The binder covers a patch of the ribonuclease P protein component from Aquificota that spans a helix near the end of the chain, the neighbouring strands and several loops. The starting design has three helices and lays its third across this surface. Every structure here is computed, and every gain, loss or lack of change is likewise an estimate rather than a measurement.

Target sequence: METLKGKEIKNILSQPLPKVKTKTFIAIFKGNNLGFPRFAFIVSKKLSKKAVERNRAKRLLKEAIRKEYQFFENLSFDIVFIGRKFILNSKLQDVLKDIETFLKTLREKDEKIFNKSD

Starting binder sequence: DKEVRKMLKKAKKEAKELAKTSKNPEAFKELRERVERFMKSKKKSDEKVQEFLFLLRLRANRLLKEEKQ

Backbone model:
Amino acid sequence: METLKGKEIKNILSQPLPKVKTKTFIAIFKGNNLGFPRFAFIVSKKLSKKAVERNRAKRLLKEAIRKEYQFFENLSFDIVFIGRKFILNSKLQDVLKDIETFLKTLREKDEKIFNKSD
Amino acid sequence: DKEVRKMLKKAKKEAKELAKTSKNPEAFKELRERVERFMKSKKKSDEKVQEFLFLLRLRANRLLKEEKQ
Repeated sequence: METLKGKEIKNILSQPLPKVKTKTFIAIFKGNNLGFPRFAFIVSKKLSKKAVERNRAKRLLKEAIRKEYQFFENLSFDIVFIGRKFILNSKLQDVLKDIETFLKTLREKDEKIFNKSD
Repeated sequence: DKEVRKMLKKAKKEAKELAKTSKNPEAFKELRERVERFMKSKKKSDEKVQEFLFLLRLRANRLLKEEKQ
């Protein structure tokens, strides 16, 4: 699993990019030309001042993406996952459900633009 | 921005037509590049345009995978 570096993260966060908001995270995403995805996982000190809680939340995000990597592995985009308050008391299954929601949202947007009559 | 909204509306109509008439991922890449050039020439940035550009990438990538099946 490839990760984004601080410079690349700052570049993504400074742009008006699309977002998908779920209970446990916000996903911000941008196309790349690499042929594979890159990820960043951010849990702010504003969310929790306890490093143990922030590190657990980052681990939950990373673990959930690893389990679902087959759905991402050939997609050419960069994704920044930002933990939301709800993740502090979540389990892996809660984050996995939200990844499914994220993927479903992307599919719905694709269908609206390409497949639906308006 | 009115100019950007008008371009995006036209580009979305073109994308719908491409989806009906083409399985060629290159056609979606070419549309994406035209929209990118328009935004660069106007020195503008727009969240909805970025989302559309991303969805064009996603569509092209899916078509490439279907080609290999």

Each trial edits the binder and is compared with the best design so far, which at first is the starting design.

Is A15V+R59W bad news for binding? The binder's Ala15, in helix 1, rests against the target's Phe114. Its Arg59, in helix 3, also touches Phe114, forms a salt bridge with Asp110 and hydrogen-bonds to Asn115. Yes, predicted binding suffers, and the variant cannot be placed reliably on the target. Tryptophan cannot replace the salt bridge and valine may crowd Phe114, but either edit could be responsible.

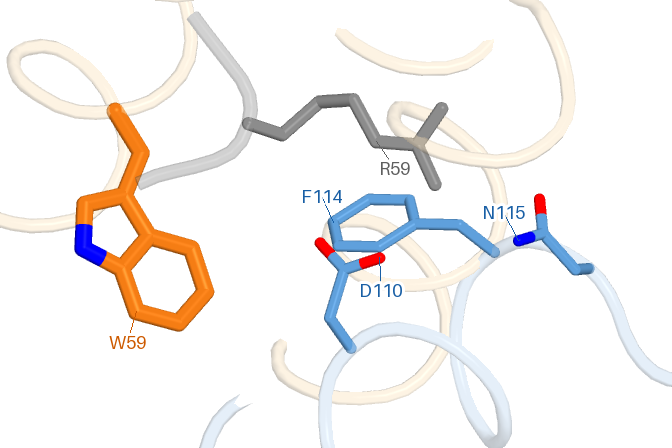
R59W is shown by target Asp110, Phe114 and Asn115, with the variant laid onto the earlier design's pose, the old side chain gray, the new one orange and target residues blue. Dashes in these pictures mark polar contacts in a single prediction; the text follows the consensus of the predictions, so the two can differ.

Is binding impaired by K16M+Q50N? Binder Lys16, in helix 1, lies against target Ile113 and hydrogen-bonds to the backbone of Lys116, while Gln50, in helix 3, touches target Leu17. Yes, it is predicted to be badly impaired, with no dependable bound arrangement. Methionine lacks lysine's hydrogen-bonding tip, and the shorter asparagine may fall short of Leu17.

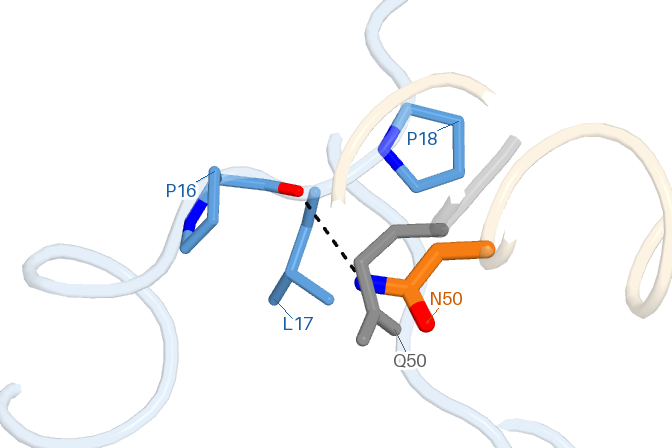
Q50N is shown with target Pro16, Leu17 and Pro18.

Would F52W+R62K tighten or loosen the grip on the target? In the binder's third helix, Phe52 meets target Ile113 and Arg62 pairs with target Asp110. Loosen it, the prediction says, and the binder's position becomes uncertain. Lysine keeps the positive charge, so the cost may come from its different reach or from tryptophan's bulk.

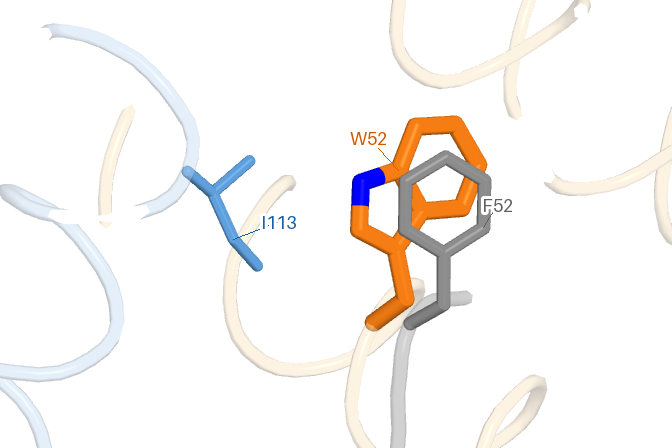
F52W is shown beside target Ile113.

Does D46S+R59G spell trouble for binding? Binder Asp46, in the loop before helix 3, only grazes target Pro16, whereas Arg59 engages Asp110, Phe114 and Asn115. Yes, computed binding falls, and no trustworthy placement emerges. Glycine removes the whole arginine side chain and tends to destabilize helices, making it the likelier cause, though it is not tested alone.

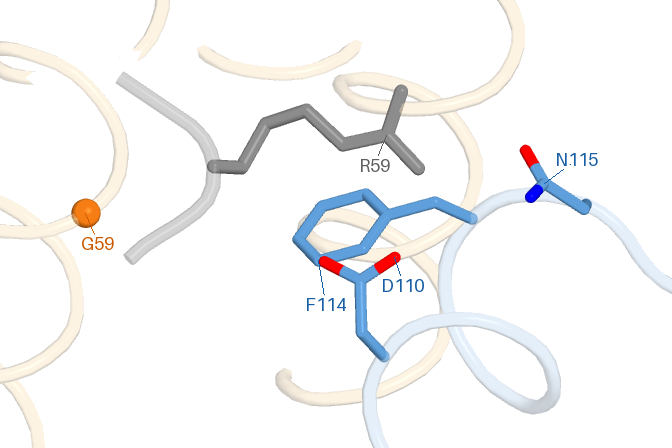
R59G is shown by target Asp110, Phe114 and Asn115, with the variant laid onto the earlier design's pose.

Is binding weakened by L55F+L56I? Both leucines sit mid-way along the binder's third helix, Leu55 against target Lys109, Ile113 and Phe114, and Leu56 against Phe114. Not at all; predicted binding is greatly enhanced. Phe55 keeps those partners and adds Leu106 and Asp110, while Ile56 still meets Phe114. Nearby, binder Phe54 trades target Leu106 for Lys30, Glu47 reaches Pro18, and Asn61 moves its hydrogen bond from the Asn74 backbone to Ser76. The broad ring probably covers the target helix more fully than leucine, although the credit belongs to the pair. Both edits are carried forward.

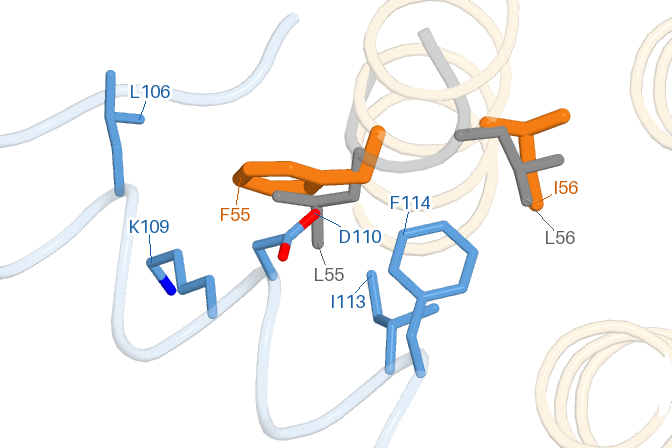
L55F+L56I is shown against target Leu106, Lys109, Asp110, Ile113 and Phe114.

Would K65R strengthen or weaken the hold? Binder Lys65, near the end of helix 3, hydrogen-bonds to Asn74 in a target loop. Weaken it, and by a large predicted margin. Arg65 lies against Asn74 and bonds to its backbone, while binder Phe54 loses target Lys30 and Phe55 loses Phe114. The charge is unchanged, and these modest shifts do not clearly explain the drop.

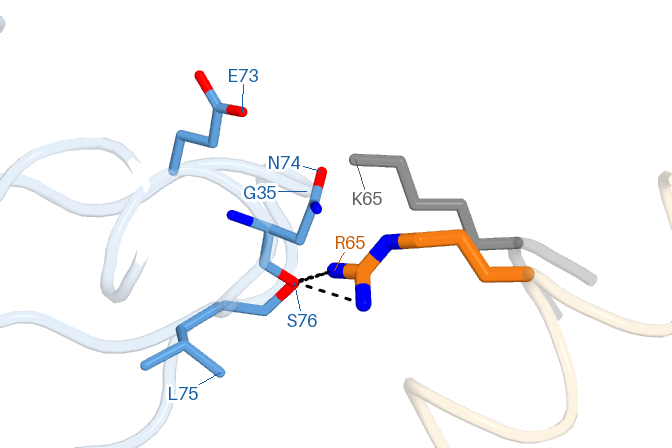
K65R is shown with target Gly35, Glu73, Asn74, Leu75 and Ser76.

Is E47R bad news for binding? Binder Glu47, at the start of helix 3, nestles against target Pro16, Leu17 and Pro18. Yes, modelled binding suffers heavily. Arg47 keeps Pro16 and Leu17 but loses Pro18 and brings its positive charge close to target Lys19. Repulsion between like charges is the likely reason, and new contacts from binder Phe54 and Arg57 do not make up for it.

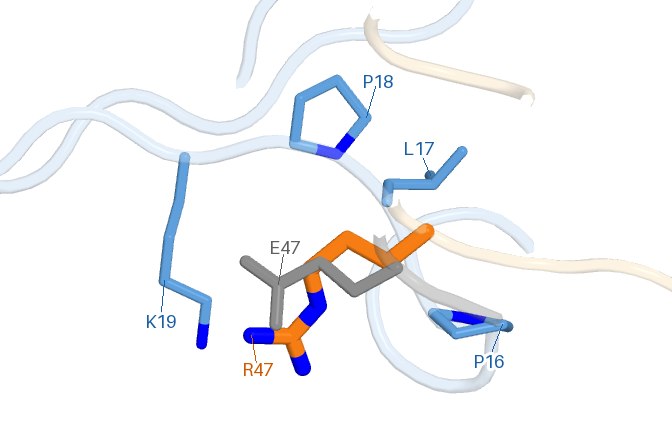
E47R is shown with target Pro16, Leu17, Pro18 and Lys19.

Is binding impaired by R57Y+N61T? On binder helix 3, Arg57 touches target Gly31 and Asn32 and hydrogen-bonds to Asn33, while Asn61 bonds to Ser76. Yes, the prediction has it impaired. Tyr57 keeps the bond to Asn33 but leaves Gly31, and Thr61 touches Ser76 without bonding to it. These polar loops may be harder to satisfy with a rigid ring and a short, branched side chain.

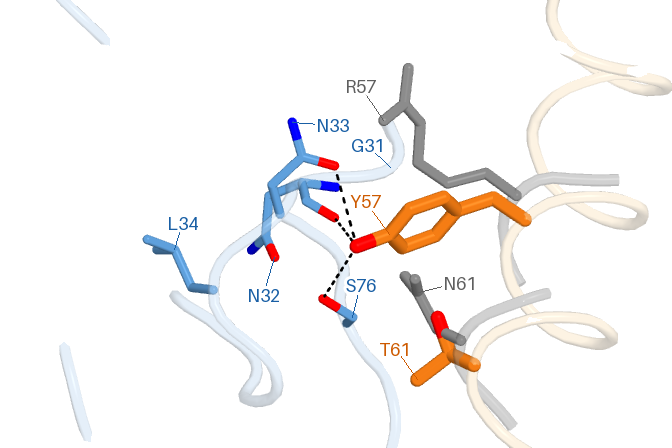
R57Y+N61T is shown with target Gly31, Asn32, Asn33, Leu34 and Ser76.

Would K16L+I56M tighten or loosen the grip? Binder Lys16 now touches target Ile113 and Phe114 and bonds to the Lys116 backbone, and Ile56 also leans on Phe114. Loosen it sharply, by the computed estimate. Leu16 meets Phe114 and Asn115 but gives up Ile113 and the hydrogen bond, while Met56 stays on Phe114. Binder Arg62 regains a salt bridge with Asp110, yet Asn61 loses its bond to Ser76. As with methionine at 16, losing the lysine's tip may hurt, but both trials include a second edit.

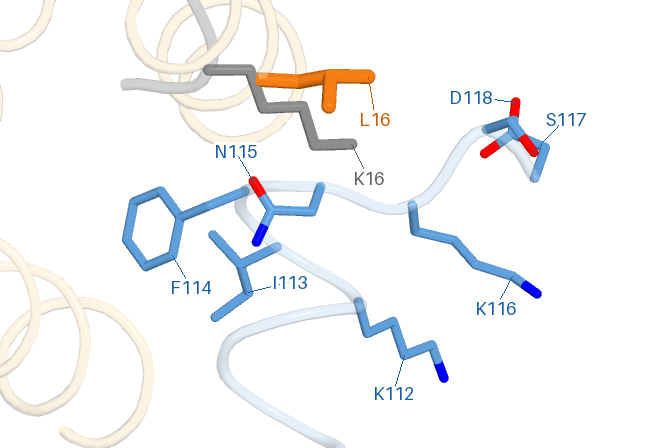
K16L is shown beside the target stretch from Lys112 to Asp118.

Does K10S+I56Y hurt binding? Binder Lys10, in helix 1, has no lasting contact with the target, while Ile56 touches Phe114. Yes, predicted binding drops steeply and the complex has no reliable arrangement. Tyrosine may be too large for the space beside Phe114, though serine could also weaken the first helix.

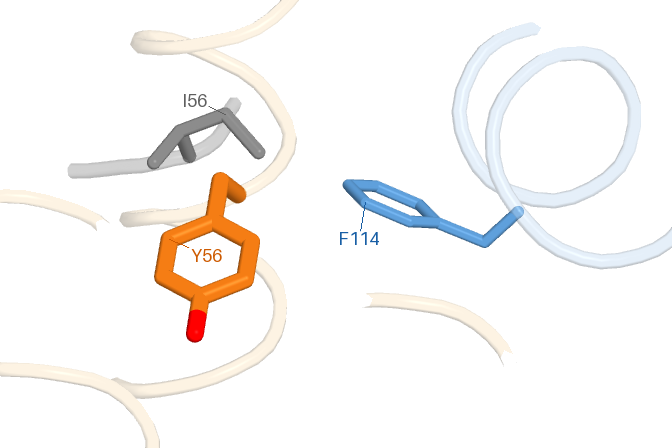
I56Y is shown beside target Phe114.

Is binding compromised by F55N+N61W? Binder Phe55 spans target Leu106, Lys109, Asp110, Ile113 and Phe114, and Asn61 bonds to Ser76. Yes, severely so in the prediction, and the binder shifts on the target. Asn55 retains only Ile113, while Trp61 lies against Asn74 and Leu75 and bonds to the Glu73 backbone. Binder Ala15 and Lys16 both lose Phe114. A small polar side chain probably leaves the target helix poorly covered, and the bulky tryptophan may add to the displacement.

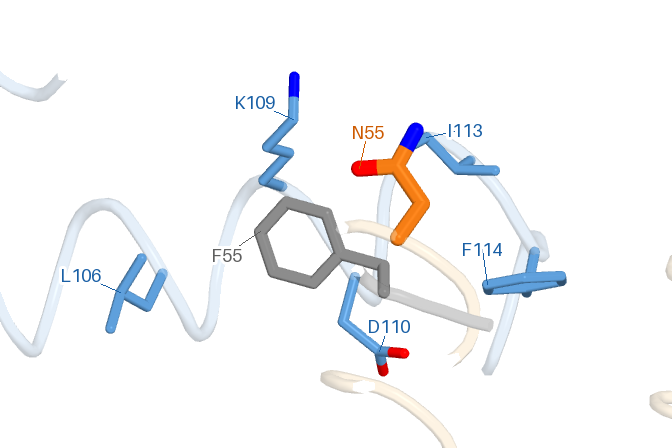
F55N is shown against target Leu106, Lys109, Asp110, Ile113 and Phe114.

Would L58Q firm up or slacken the grip? Binder Leu58, in helix 3, rests on Leu75 in a target loop. Firm it up, according to the prediction. Gln58 lies against Ser76 and hydrogen-bonds to its backbone, something leucine's side chain cannot do, which probably accounts for the gain. Binder Phe54 loses Lys30 and Phe55 loses Phe114, so neither contact appears essential. L58Q joins the best design so far.

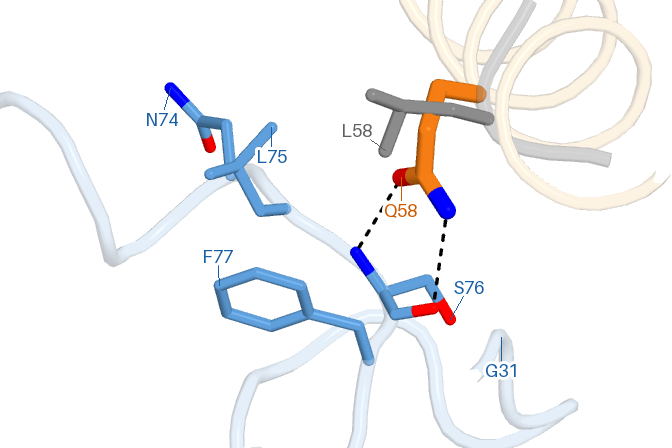
L58Q is shown with target Gly31, Asn74, Leu75, Ser76 and Phe77.

Is F54Y+K65R bad news for binding? Binder Phe54, in helix 3, sits on the target's strand residues Phe29 and Phe77, and Lys65 bonds to Asn74. No, good news: predicted binding rises. Tyr54 keeps both aromatic partners and adds Gly31, while Arg65 touches Asn74 without a hydrogen bond. Binder Gln58 gains a bond to the Asn74 backbone and Glu47 makes a backbone-to-backbone bond with Pro16, though Arg57 leaves Gly31 and Asn61 loses its bond to Ser76. Since K65R alone fared poorly, tyrosine may be the helpful edit, but arginine could also behave differently now that Gln58 is present. Both edits are kept.

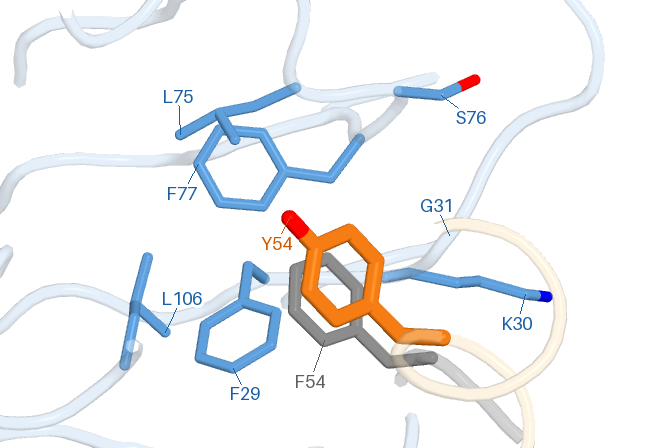
F54Y is shown with target Phe29, Lys30, Gly31, Leu75, Ser76, Phe77 and Leu106.

Is binding impaired by F55W? Binder Phe55 now lies against target Leu106, Lys109, Asp110 and Ile113. Yes, it is expected to be greatly impaired, and the binder no longer settles in a dependable position. This edit is made alone, and it suggests that the space fits a single ring but not tryptophan's fused pair.

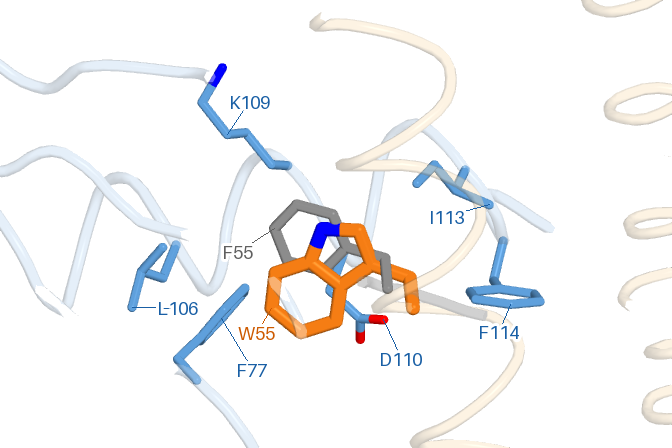
F55W is shown with target Phe77, Leu106, Lys109, Asp110, Ile113 and Phe114.

Would A15I+F52H tighten or loosen the grip? Binder Ala15 touches target Phe114, and Phe52 touches Ile113. Loosen it considerably, the calculation suggests, with the placement left in doubt. Isoleucine may crowd Phe114, and histidine is a more polar partner for the greasy Ile113, but their effects cannot be separated.

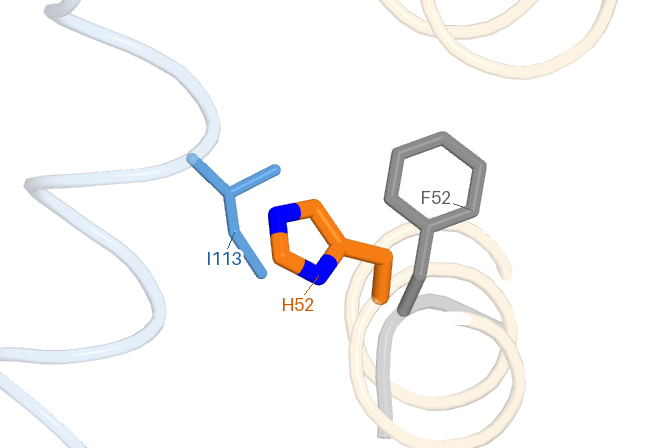
F52H is shown beside target Ile113.

Does A15I+F55Y spell trouble for binding? Binder Ala15 adjoins target Phe114, and Phe55 covers the target helix from Leu106 to Ile113. Yes, predicted binding suffers badly, with no reliable complex to inspect. Both edits add bulk against the same helix, and tyrosine's hydroxyl may be buried without a partner.

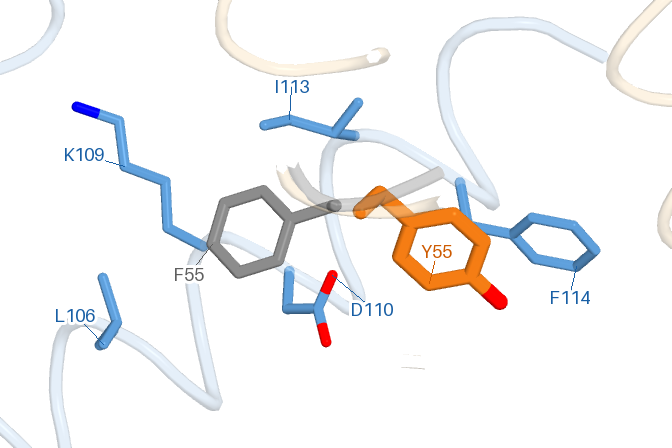
F55Y is shown against target Leu106, Lys109, Asp110, Ile113 and Phe114.

Is binding weakened by F55Y+R65L? Binder Phe55 contacts target Leu106, Lys109, Asp110 and Ile113, and Arg65 lies along Asn74. Yes, the modelled loss is large, and the binder's position is again uncertain. Tyrosine at 55 is common to this trial and the previous one, which casts suspicion on its hydroxyl, though leucine may also be a poor neighbour for the polar Asn74.

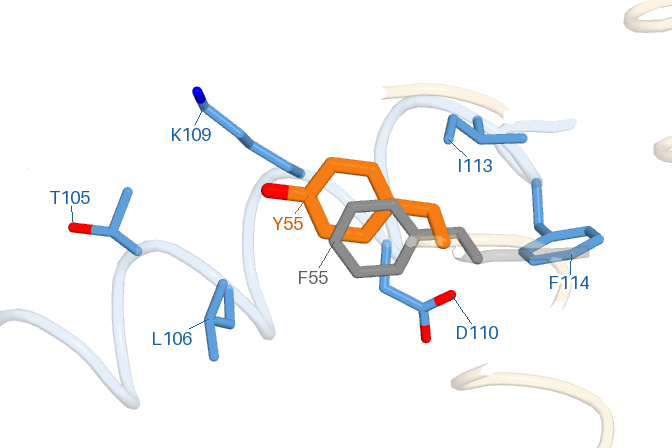
F55Y is shown with target Thr105, Leu106, Lys109, Asp110, Ile113 and Phe114.

The best design overall carries F54Y+L55F+L56I+L58Q+K65R. It is predicted to bind far better than the start, and its interface is modelled with confidence.

Final binder sequence: DKEVRKMLKKAKKEAKELAKTSKNPEAFKELRERVERFMKSKKKSDEKVQEFLYFIRQRANRLLREEKQ

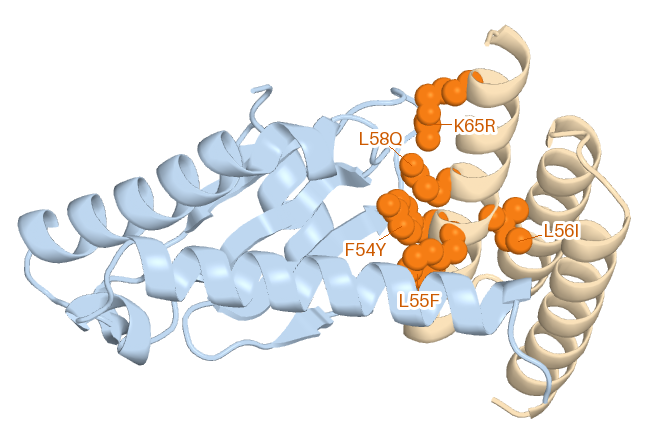
The whole final complex is shown with the target pale blue, the binder pale orange and the side chains that differ from the start as orange spheres.

Against the target's helix, the predictions favor a closely fitted nonpolar surface. Binder Phe55 is its centre, covering target Leu106, Lys109, Asp110 and Ile113, with Phe52 on Ile113 and Ala15, Ala19, Phe28 and Ile56 around Phe114. On the target's strands they favor an aromatic ring at binder position 54, here a tyrosine over Phe29, Gly31 and Phe77.

Around this core, the predictions favor matched charges and hydrogen bonds. Binder Glu51 pairs with target Lys109 and Arg59 with Asp110, while Glu47 lies along Pro16 to Pro18. Binder Lys16 bonds to the Lys116 backbone, Arg57 to Asn32 and Asn33, and Gln58 to the backbone of Asn74 and Ser76. Arginine at 65 is supported only in the company of Tyr54 and Gln58.

The clearest things to avoid, in these predictions, are tryptophan at 55 and a positive charge at 47, near target Lys19. Evidence from paired edits also weighs against tyrosine or asparagine at 55, larger side chains at 15, methionine or tyrosine at 56, and replacing binder Lys16, Phe52 or Arg59.